User: The target is a tetratricopeptide repeat protein from Bacteroidota.

Target sequence: MNKIATDTSLLHLFIWGINTTADLAQIASKVLAAGIAMKEKNYGSSVSLLKEAVAMEDHLNYNEPPDWFFSVRYHLGAALIRDKKYSEAEKIYRQDLQIWKKNGWALIGLYNSLIIQHKNNAAQTVKSAFDQSWQYADIKIKSSSNIFN

Starting binder sequence: GEDIDDEFEELLKEIHFWLNWRLMSQYKKMKAAIKKKMKKKKKDDDGDDDDKDDDKKLLKIIEKPYKKFQKSLDKIVDNFEDKLDRFKKKARQ

Predicted structure:
């Protein structure tokens, strides 16, 4: 790699980093707006905003873990449960678990969605995975999101 | 009811902190890489002033979008704080 190609690669990496940070800021803005819509009982609008945020997050090409530790799917799953879209919530939590395997936030959300749907055998399997994942945690959780609970 | 408002304010603080940290981290990485390149050019006793001017230009090129985005992020936080204040006023009715 010559010096000119190395300089161009560094600038492209920096511009990519700025652009991905701008995309994360837009995602965060949609999550915050969805939170307010949820508290105003505008459940459809809240879910719609969160679906947009998930789509934006999915189009980011991450080569590293996120700088902050959240997945928009945690929020969308909880909002879907609040909007009584339980089967959709189950699907979203399963998608998140393919990306962030064995994470406790998605596991408790999936469990809740399965219990509400009376899928008790599947819920028991998920509960066992959650208990193992959460066995050393100092806090207790009952939902994938505090804001959207 | 302040528990809900505290959750929004804490989430907003977390978002603001992590986005600024990410932005600052990217800027520092690029600035350090450019500074290393400028040190190499000085040591080579270069007869090419254009390379030095290009490196100074590159530093200014990355500084401008960094500052612009930091200001935009502050504005996003301010706009959400205004929305939260309006929601708090409605919730008291």
């Amino acid at each position: 790699m010559n010096k000119i190609a190395t300089d161009t690669s560094l600038l492209h990496l920096f511009i990519w980093g700025i652009n991905t940070t701008a995309d994360l800021a837009q995602i965060a803005s949609k999550v915050l707006a969805a939170g307010i819509a949820m508290k105003e009982k505008n459940y459809g609008s809240s879910v719609s905003l969160l679906k947009e945020a998930v789509a934006m997050e999915d189009h980011l090409n991450y080569n590293e873990p996120p700088d902050w530790f959240f997945s928009v799917r945690y929020h969308l799953g909880a909002a879907l449960i609040r909007d009584k879209k339980y089967s959709e919530a189950e699907k979203i939590y399963r998608q998140d678990l393919q990306i962030w395997k064995k994470n406790g936030w998605a596991l408790i959300g999936l469990y809740n969605s399965l219990i509400i749907q009376h899928k008790n055998n599947a819920a028991q399997t998920v509960k066992s995975a959650f208990d193992q994942s959460w066995q050393y945690a100092d806090i207790k959780i009952k939902s994938s999101s505090n804001i959207f609970n | 009811g302040e528990d809900i408002d505290d959750e929004f304010e804490e989430l907003l603080k977390e978002i603001h902190f992590w986005l600024n940290w990410r932005l600052m981290s990217q800027y520092k990485k690029m600035k350090a890489a450019i500074k290393k390149k400028m040190k190499k050019k000085k040591k080579d006793d270069d007869g090419d002033d254009d390379d030095k001017d290009d490196d100074k230009k590159l530093l200014k090129i990355i500084e401008k979008p960094y500052k612009k985005f930091q200001k935009s992020l502050d504005k996003i936080v301010d706009n959400f704080e205004d929305k939260l204040d309006r929601f708090k006023k409605k919730a008291r009715q």

Reply: Every structure here, like every effect on binding, is a computational prediction rather than a measurement.

User: What does I62->F do in the binder?

Reply: The predicted effect is neutral, so the starting design stays. I62, in the second helix, rests against target F14. The larger ring also reaches target L10 and L11, but binder M30 loses its contact with L10, so the changes may cancel out.

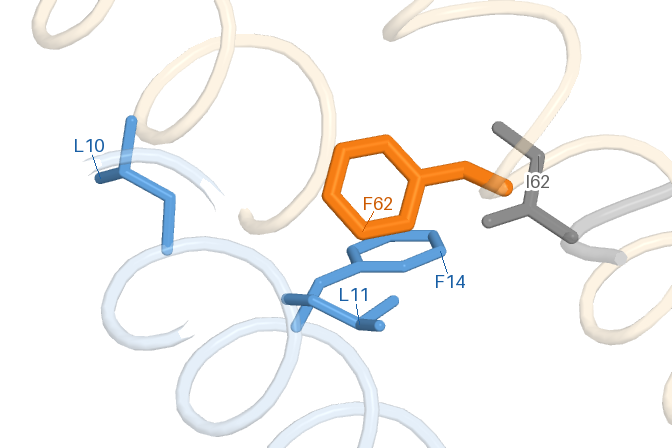
I62->F beside target L10, L11 and F14, with the old side chain gray, the new one orange and target residues blue. Throughout, dashed lines are the polar contacts of just the one model drawn; only those that persist from model to model count as bonds in the text.

User: What about R22->H, Q26->R, M30->E and L73->F together?

Reply: There is no clear predicted change, and none is kept. In the first helix, H22 stays against target T21 and L24 but lacks the arginine's hydrogen bonds and its salt bridge to target D67. R26 trades contact with target G17 for a salt bridge to E64, perhaps compensating. E30 keeps target F14 but loses L10 and L11, while position 73 only grazes target A25 either way.

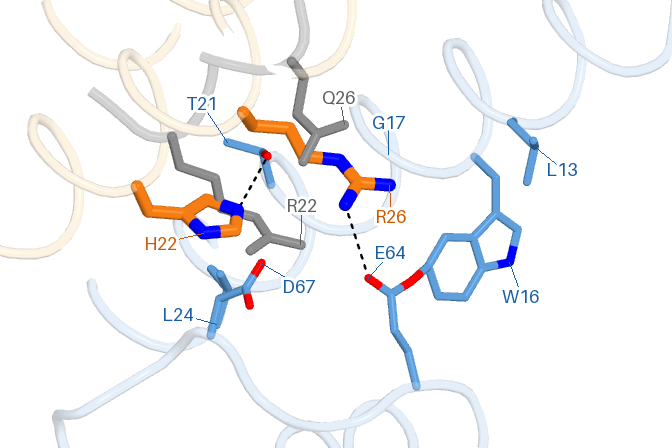
R22->H and Q26->R near target G17, T21, L24, E64 and D67.

User: How does a variant with F8->K, L12->F, L19->I and F87->L fare?

Reply: It gives a predicted loss, with no reliable placement on the target. Binder F8 normally sits against target G35, I36, K39 and I147, and a lysine there plausibly suits neither the nonpolar surface nor the charge of K39. But L19 also covers target L24 and A25, F87 meets K39 and E40, and L12 brushes L32, so no single substitution can be blamed.

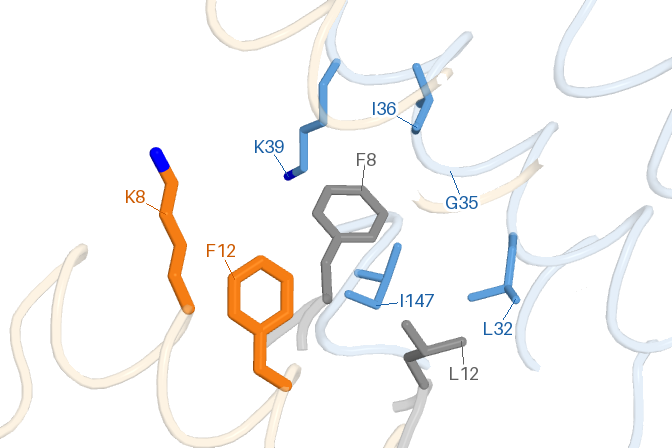
F8->K and L12->F laid onto the earlier design's pose, by target L32, G35, I36, K39 and I147.

User: And L11->E alone?

Reply: The predicted effect is strongly negative. Binder L11, in the first helix, nestles against target L32 and I147, and with glutamate the binding arrangement becomes uncertain. Burying a carboxylate among hydrocarbon side chains probably strips away its water without offering a polar partner.

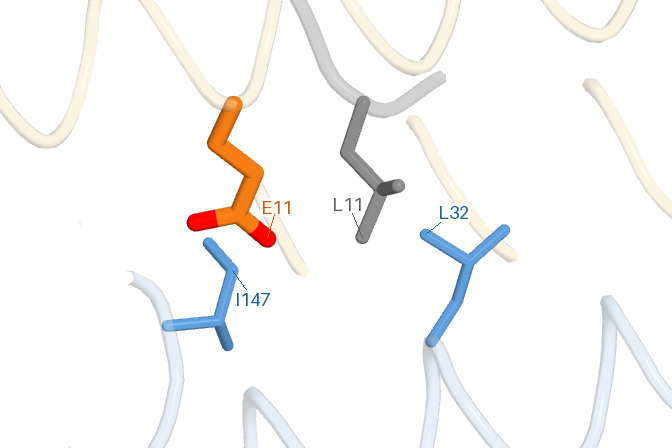
L11->E laid onto the earlier design's pose, next to target L32 and I147.

User: What happens with I15->A?

Reply: A large predicted loss follows. Binder I15, one turn beyond L11, fills the space against target A28 and L32, and the variant has no dependable docked structure. Alanine is nonpolar too, so the likely problem is the gap left by its small side chain.

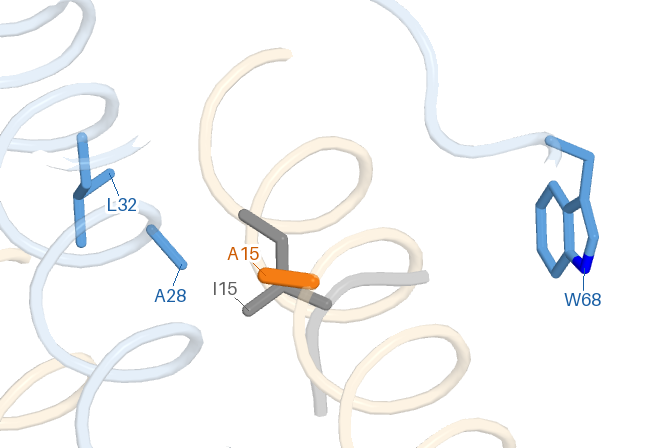
I15->A with target A28, L32 and W68.

User: Does A33->I change anything?

Reply: The predicted effect is negligible, and it is not adopted. Binder A33 just skims target L10, whereas isoleucine settles against it. Binder L23 and I61 also pick up target I18 and L11, respectively, yet the added contact brings no evident benefit.

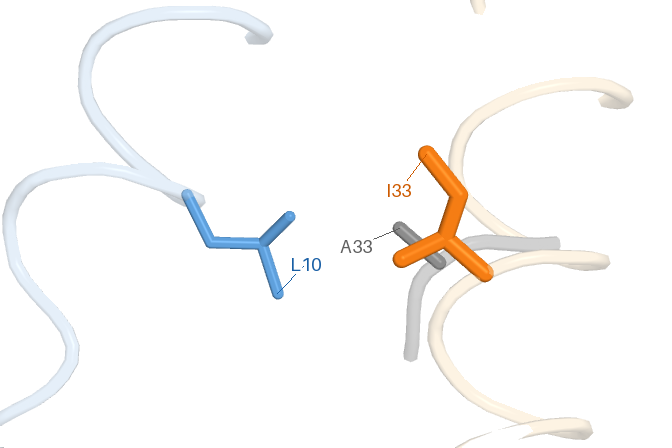
A33->I beside target L10.

User: What does E14->K do?

Reply: This is a predicted gain, and the variant becomes the best design so far. Binder E14 has no lasting target contact, and lysine only brushes target F69. Elsewhere, binder L23 meets target I18 and binder Q26 hydrogen-bonds to target T21. The charge reversal might suit the target loop carrying E64 and D67, but the lysine's own contacts do not explain the gain.

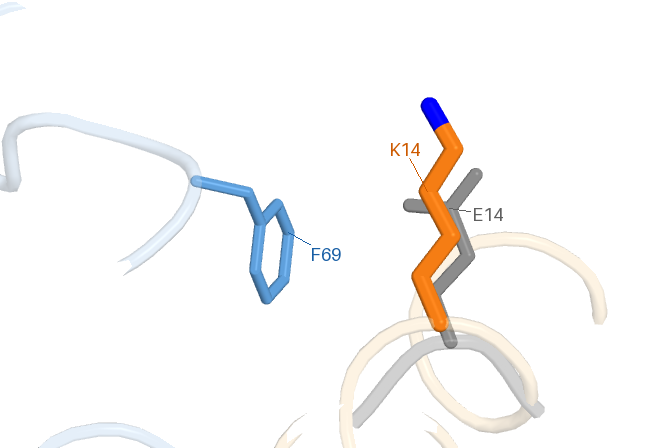
E14->K near target F69.

User: With K14 in place, what about I15->L, H16->I, R22->Q and Q26->N?

Reply: The predicted effect is sharply negative, and no convincing complex emerges. Binder R22 and Q26 both hydrogen-bond to target T21 and the backbone of G17, and R22 pairs with target E64 and D67. Shorter, neutral replacements may not sustain that network. Leucine also alters the shape that I15 presents to target A28, L32 and F69, while H16 has no steady partner. Their separate effects are unknown.

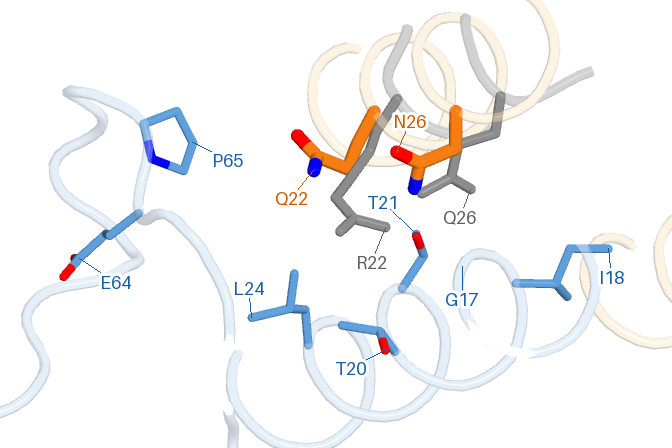
R22->Q and Q26->N among target G17, I18, T20, T21, L24, E64 and P65.

User: And F8->Y by itself?

Reply: That brings a large predicted loss and leaves the binder's placement uncertain. Tyrosine adds only a hydroxyl to the ring lying against target G35, I36, K39 and I147. The site seems to lack either the room or a hydrogen-bond partner for it.

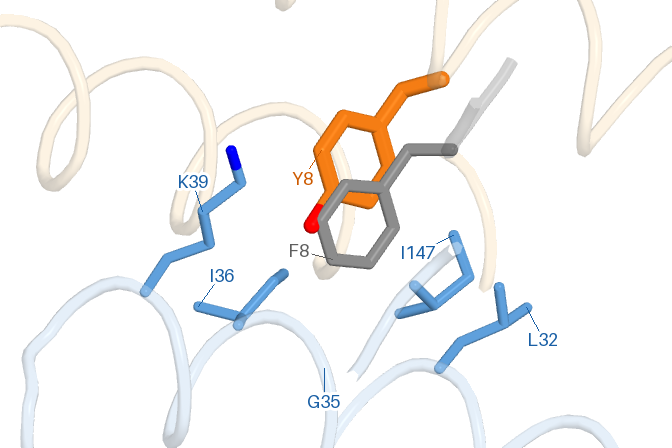
F8->Y laid onto the earlier design's pose, by target L32, G35, I36, K39 and I147.

User: How about I15->F, R22->A, F69->R and F87->I?

Reply: Together their predicted effect is strongly negative, with no trustworthy bound structure. A ring at binder position 15 may crowd target A28 and L32, and alanine cannot make R22's hydrogen bonds or salt bridges. Arginine puts a charge where binder F69 lies on target T21 and A22, and isoleucine shortens F87's reach toward target K39 and E40. Any of these could contribute.

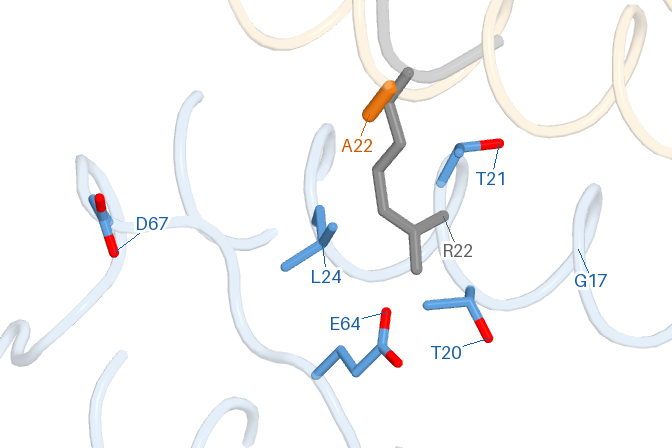
R22->A with target G17, T20, T21, L24, E64 and D67.

User: What comes of F8->E, D51->E, Y66->M and K83->F?

Reply: The predicted loss is large, and the complex is poorly defined. Glutamate could in principle pair with target K39, but it gives up F8's nonpolar cover of target G35, I36 and I147, a plausible though unisolated cause. In the second helix, D51->E lengthens a salt-bridge partner of target K3, while Y66 and K83 have only glancing contact with target F14 and I36, respectively.

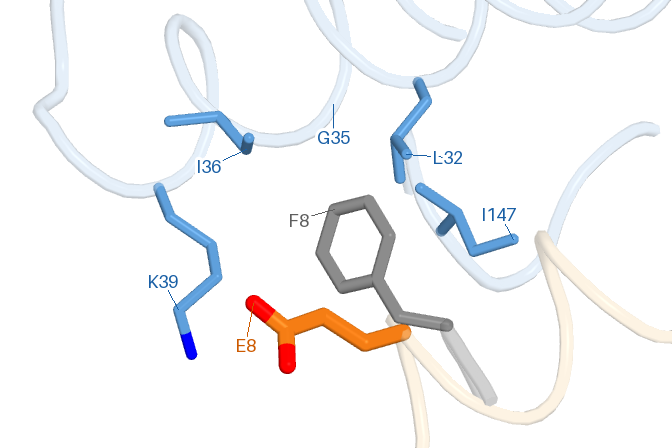
F8->E amid target L32, G35, I36, K39 and I147.

User: And I4->L, F8->H, L12->F and K14->R?

Reply: This variant shows a heavy predicted loss and finds no settled position. Histidine keeps a ring at binder position 8 but makes it polar, which may explain a result resembling tyrosine's. The other substitutions could matter too, though the original contacts are modest: I4 rests on target K39, and L12 and K14 graze target L32 and F69.

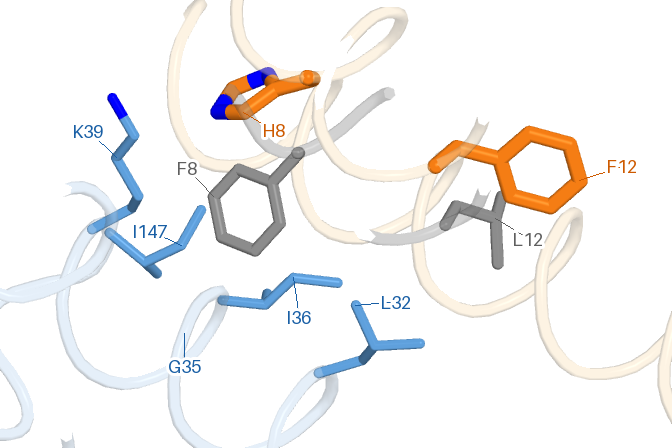
F8->H and L12->F laid onto the earlier design's pose, near target L32, G35, I36, K39 and I147.

User: What about K14->V, W18->I, R22->Q and Y27->L?

Reply: The predicted effect is very negative, without a credible docking arrangement. The variant removes the beneficial K14 and the charge R22 offers target E64 and D67. It also drops the rings of binder W18 and Y27, which lie on target F69 and F14, respectively. R22->Q is again part of a loss, but is never tested alone.

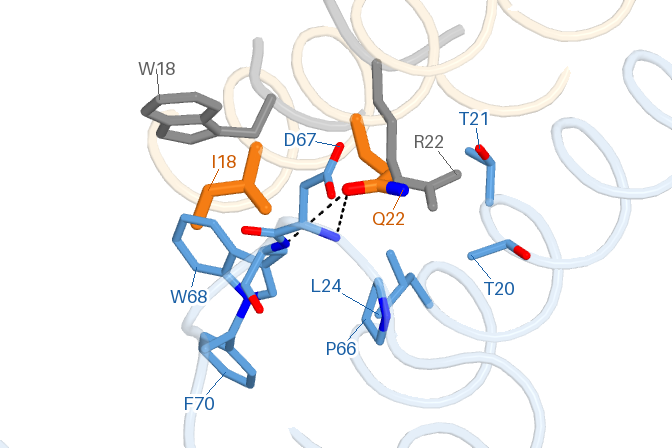
R22->Q and W18->I near target T20, T21, L24, P66, D67, W68 and F70.

User: What does F69->V do in the binder?

Reply: Its predicted effect is positive, making this the best design so far. The phenylalanine lies on target T21 and A22, whereas valine sits against I18 and A22. Across in the first helix, binder L11, K14 and I15 all gain contact with target W68. The smaller side chain may let the binder seat itself differently, improving the fit beyond this position.

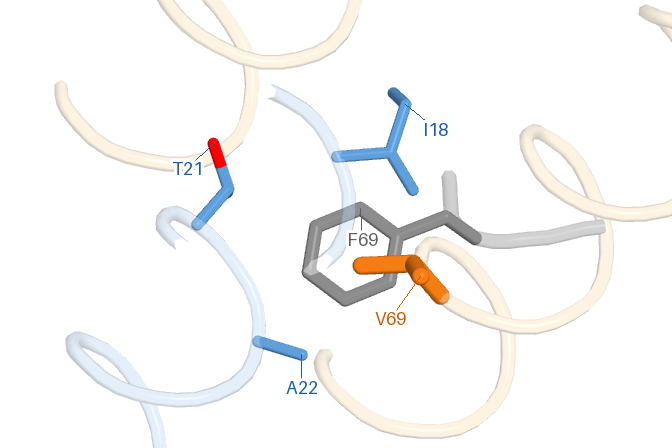
F69->V beside target I18, T21 and A22.

User: On top of that, what about I4->D, F8->I, W18->F and F80->M?

Reply: They give a predicted gain and are all kept. Binder I8 retains target G35, I36 and K39 and exchanges I147 for L32, so a nonpolar side chain without a ring can serve here. D4 stays against target K39, which gains a salt bridge from binder E7. M80 shifts from target L32 and I36 to S29 and L32, and binder F87 picks up I36.

Some contacts disappear. F18 keeps only target F70 from the tryptophan's broad patch, binder K14 and I15 leave target W68, and V69 leaves target A22. The credit belongs to the set as a whole.

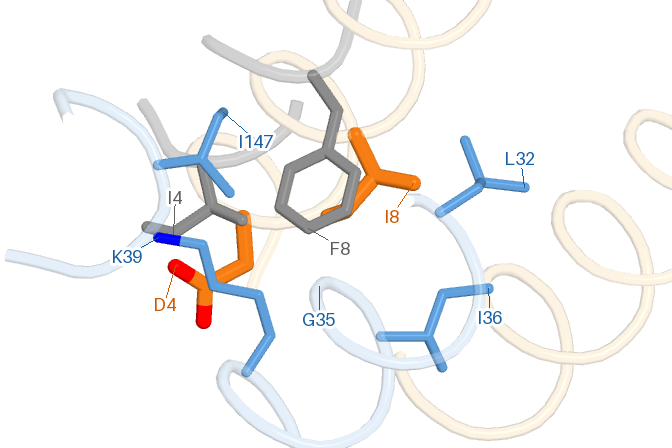
F8->I and I4->D by target L32, G35, I36, K39 and I147.

User: Which design is best overall?

Reply: That last variant, carrying I4->D, F8->I, E14->K, W18->F, F69->V and F80->M. It shows a large predicted gain over the start, with a confidently modelled interface.

Final binder sequence: GEDDDDEIEELLKKIHFFLNWRLMSQYKKMKAAIKKKMKKKKKDDDGDDDDKDDDKKLLKIIEKPYKKVQKSLDKIVDNMEDKLDRFKKKARQ

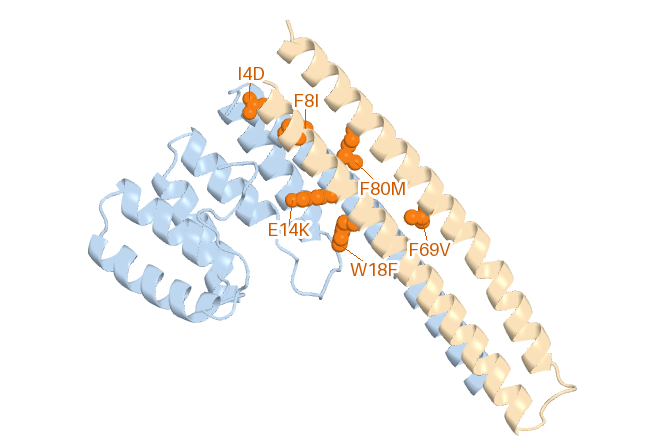
The whole final complex, with the target pale blue, the binder pale orange and side chains that differ from the start as orange spheres.

User: What does this target want from a binder?

Reply: The predictions favor a nonpolar stripe at binder positions 8, 11 and 15, facing target A28, L32, G35, I36 and I147. Isoleucine or phenylalanine suits 8, leucine 11 and isoleucine 15. The clearest things to avoid are a hydroxyl on the ring at 8, a negative charge at 11 and a side chain as small as alanine at 15.

Further along, the best design uses L19 against target L24 and A25, and Y27, M30 and I62 around target F14. R22 and Q26 supply hydrogen bonds to target G17 and T21, though one combination replaces both without a predicted loss. Binder E7, K37 and K90 pair with target K39, D7 and E40, respectively.

The predictions also prefer lysine to glutamate at binder position 14, and valine to phenylalanine at 69. Extra bulk at 33 or 62 brings no predicted gain, so a good fit appears to matter more than added contact.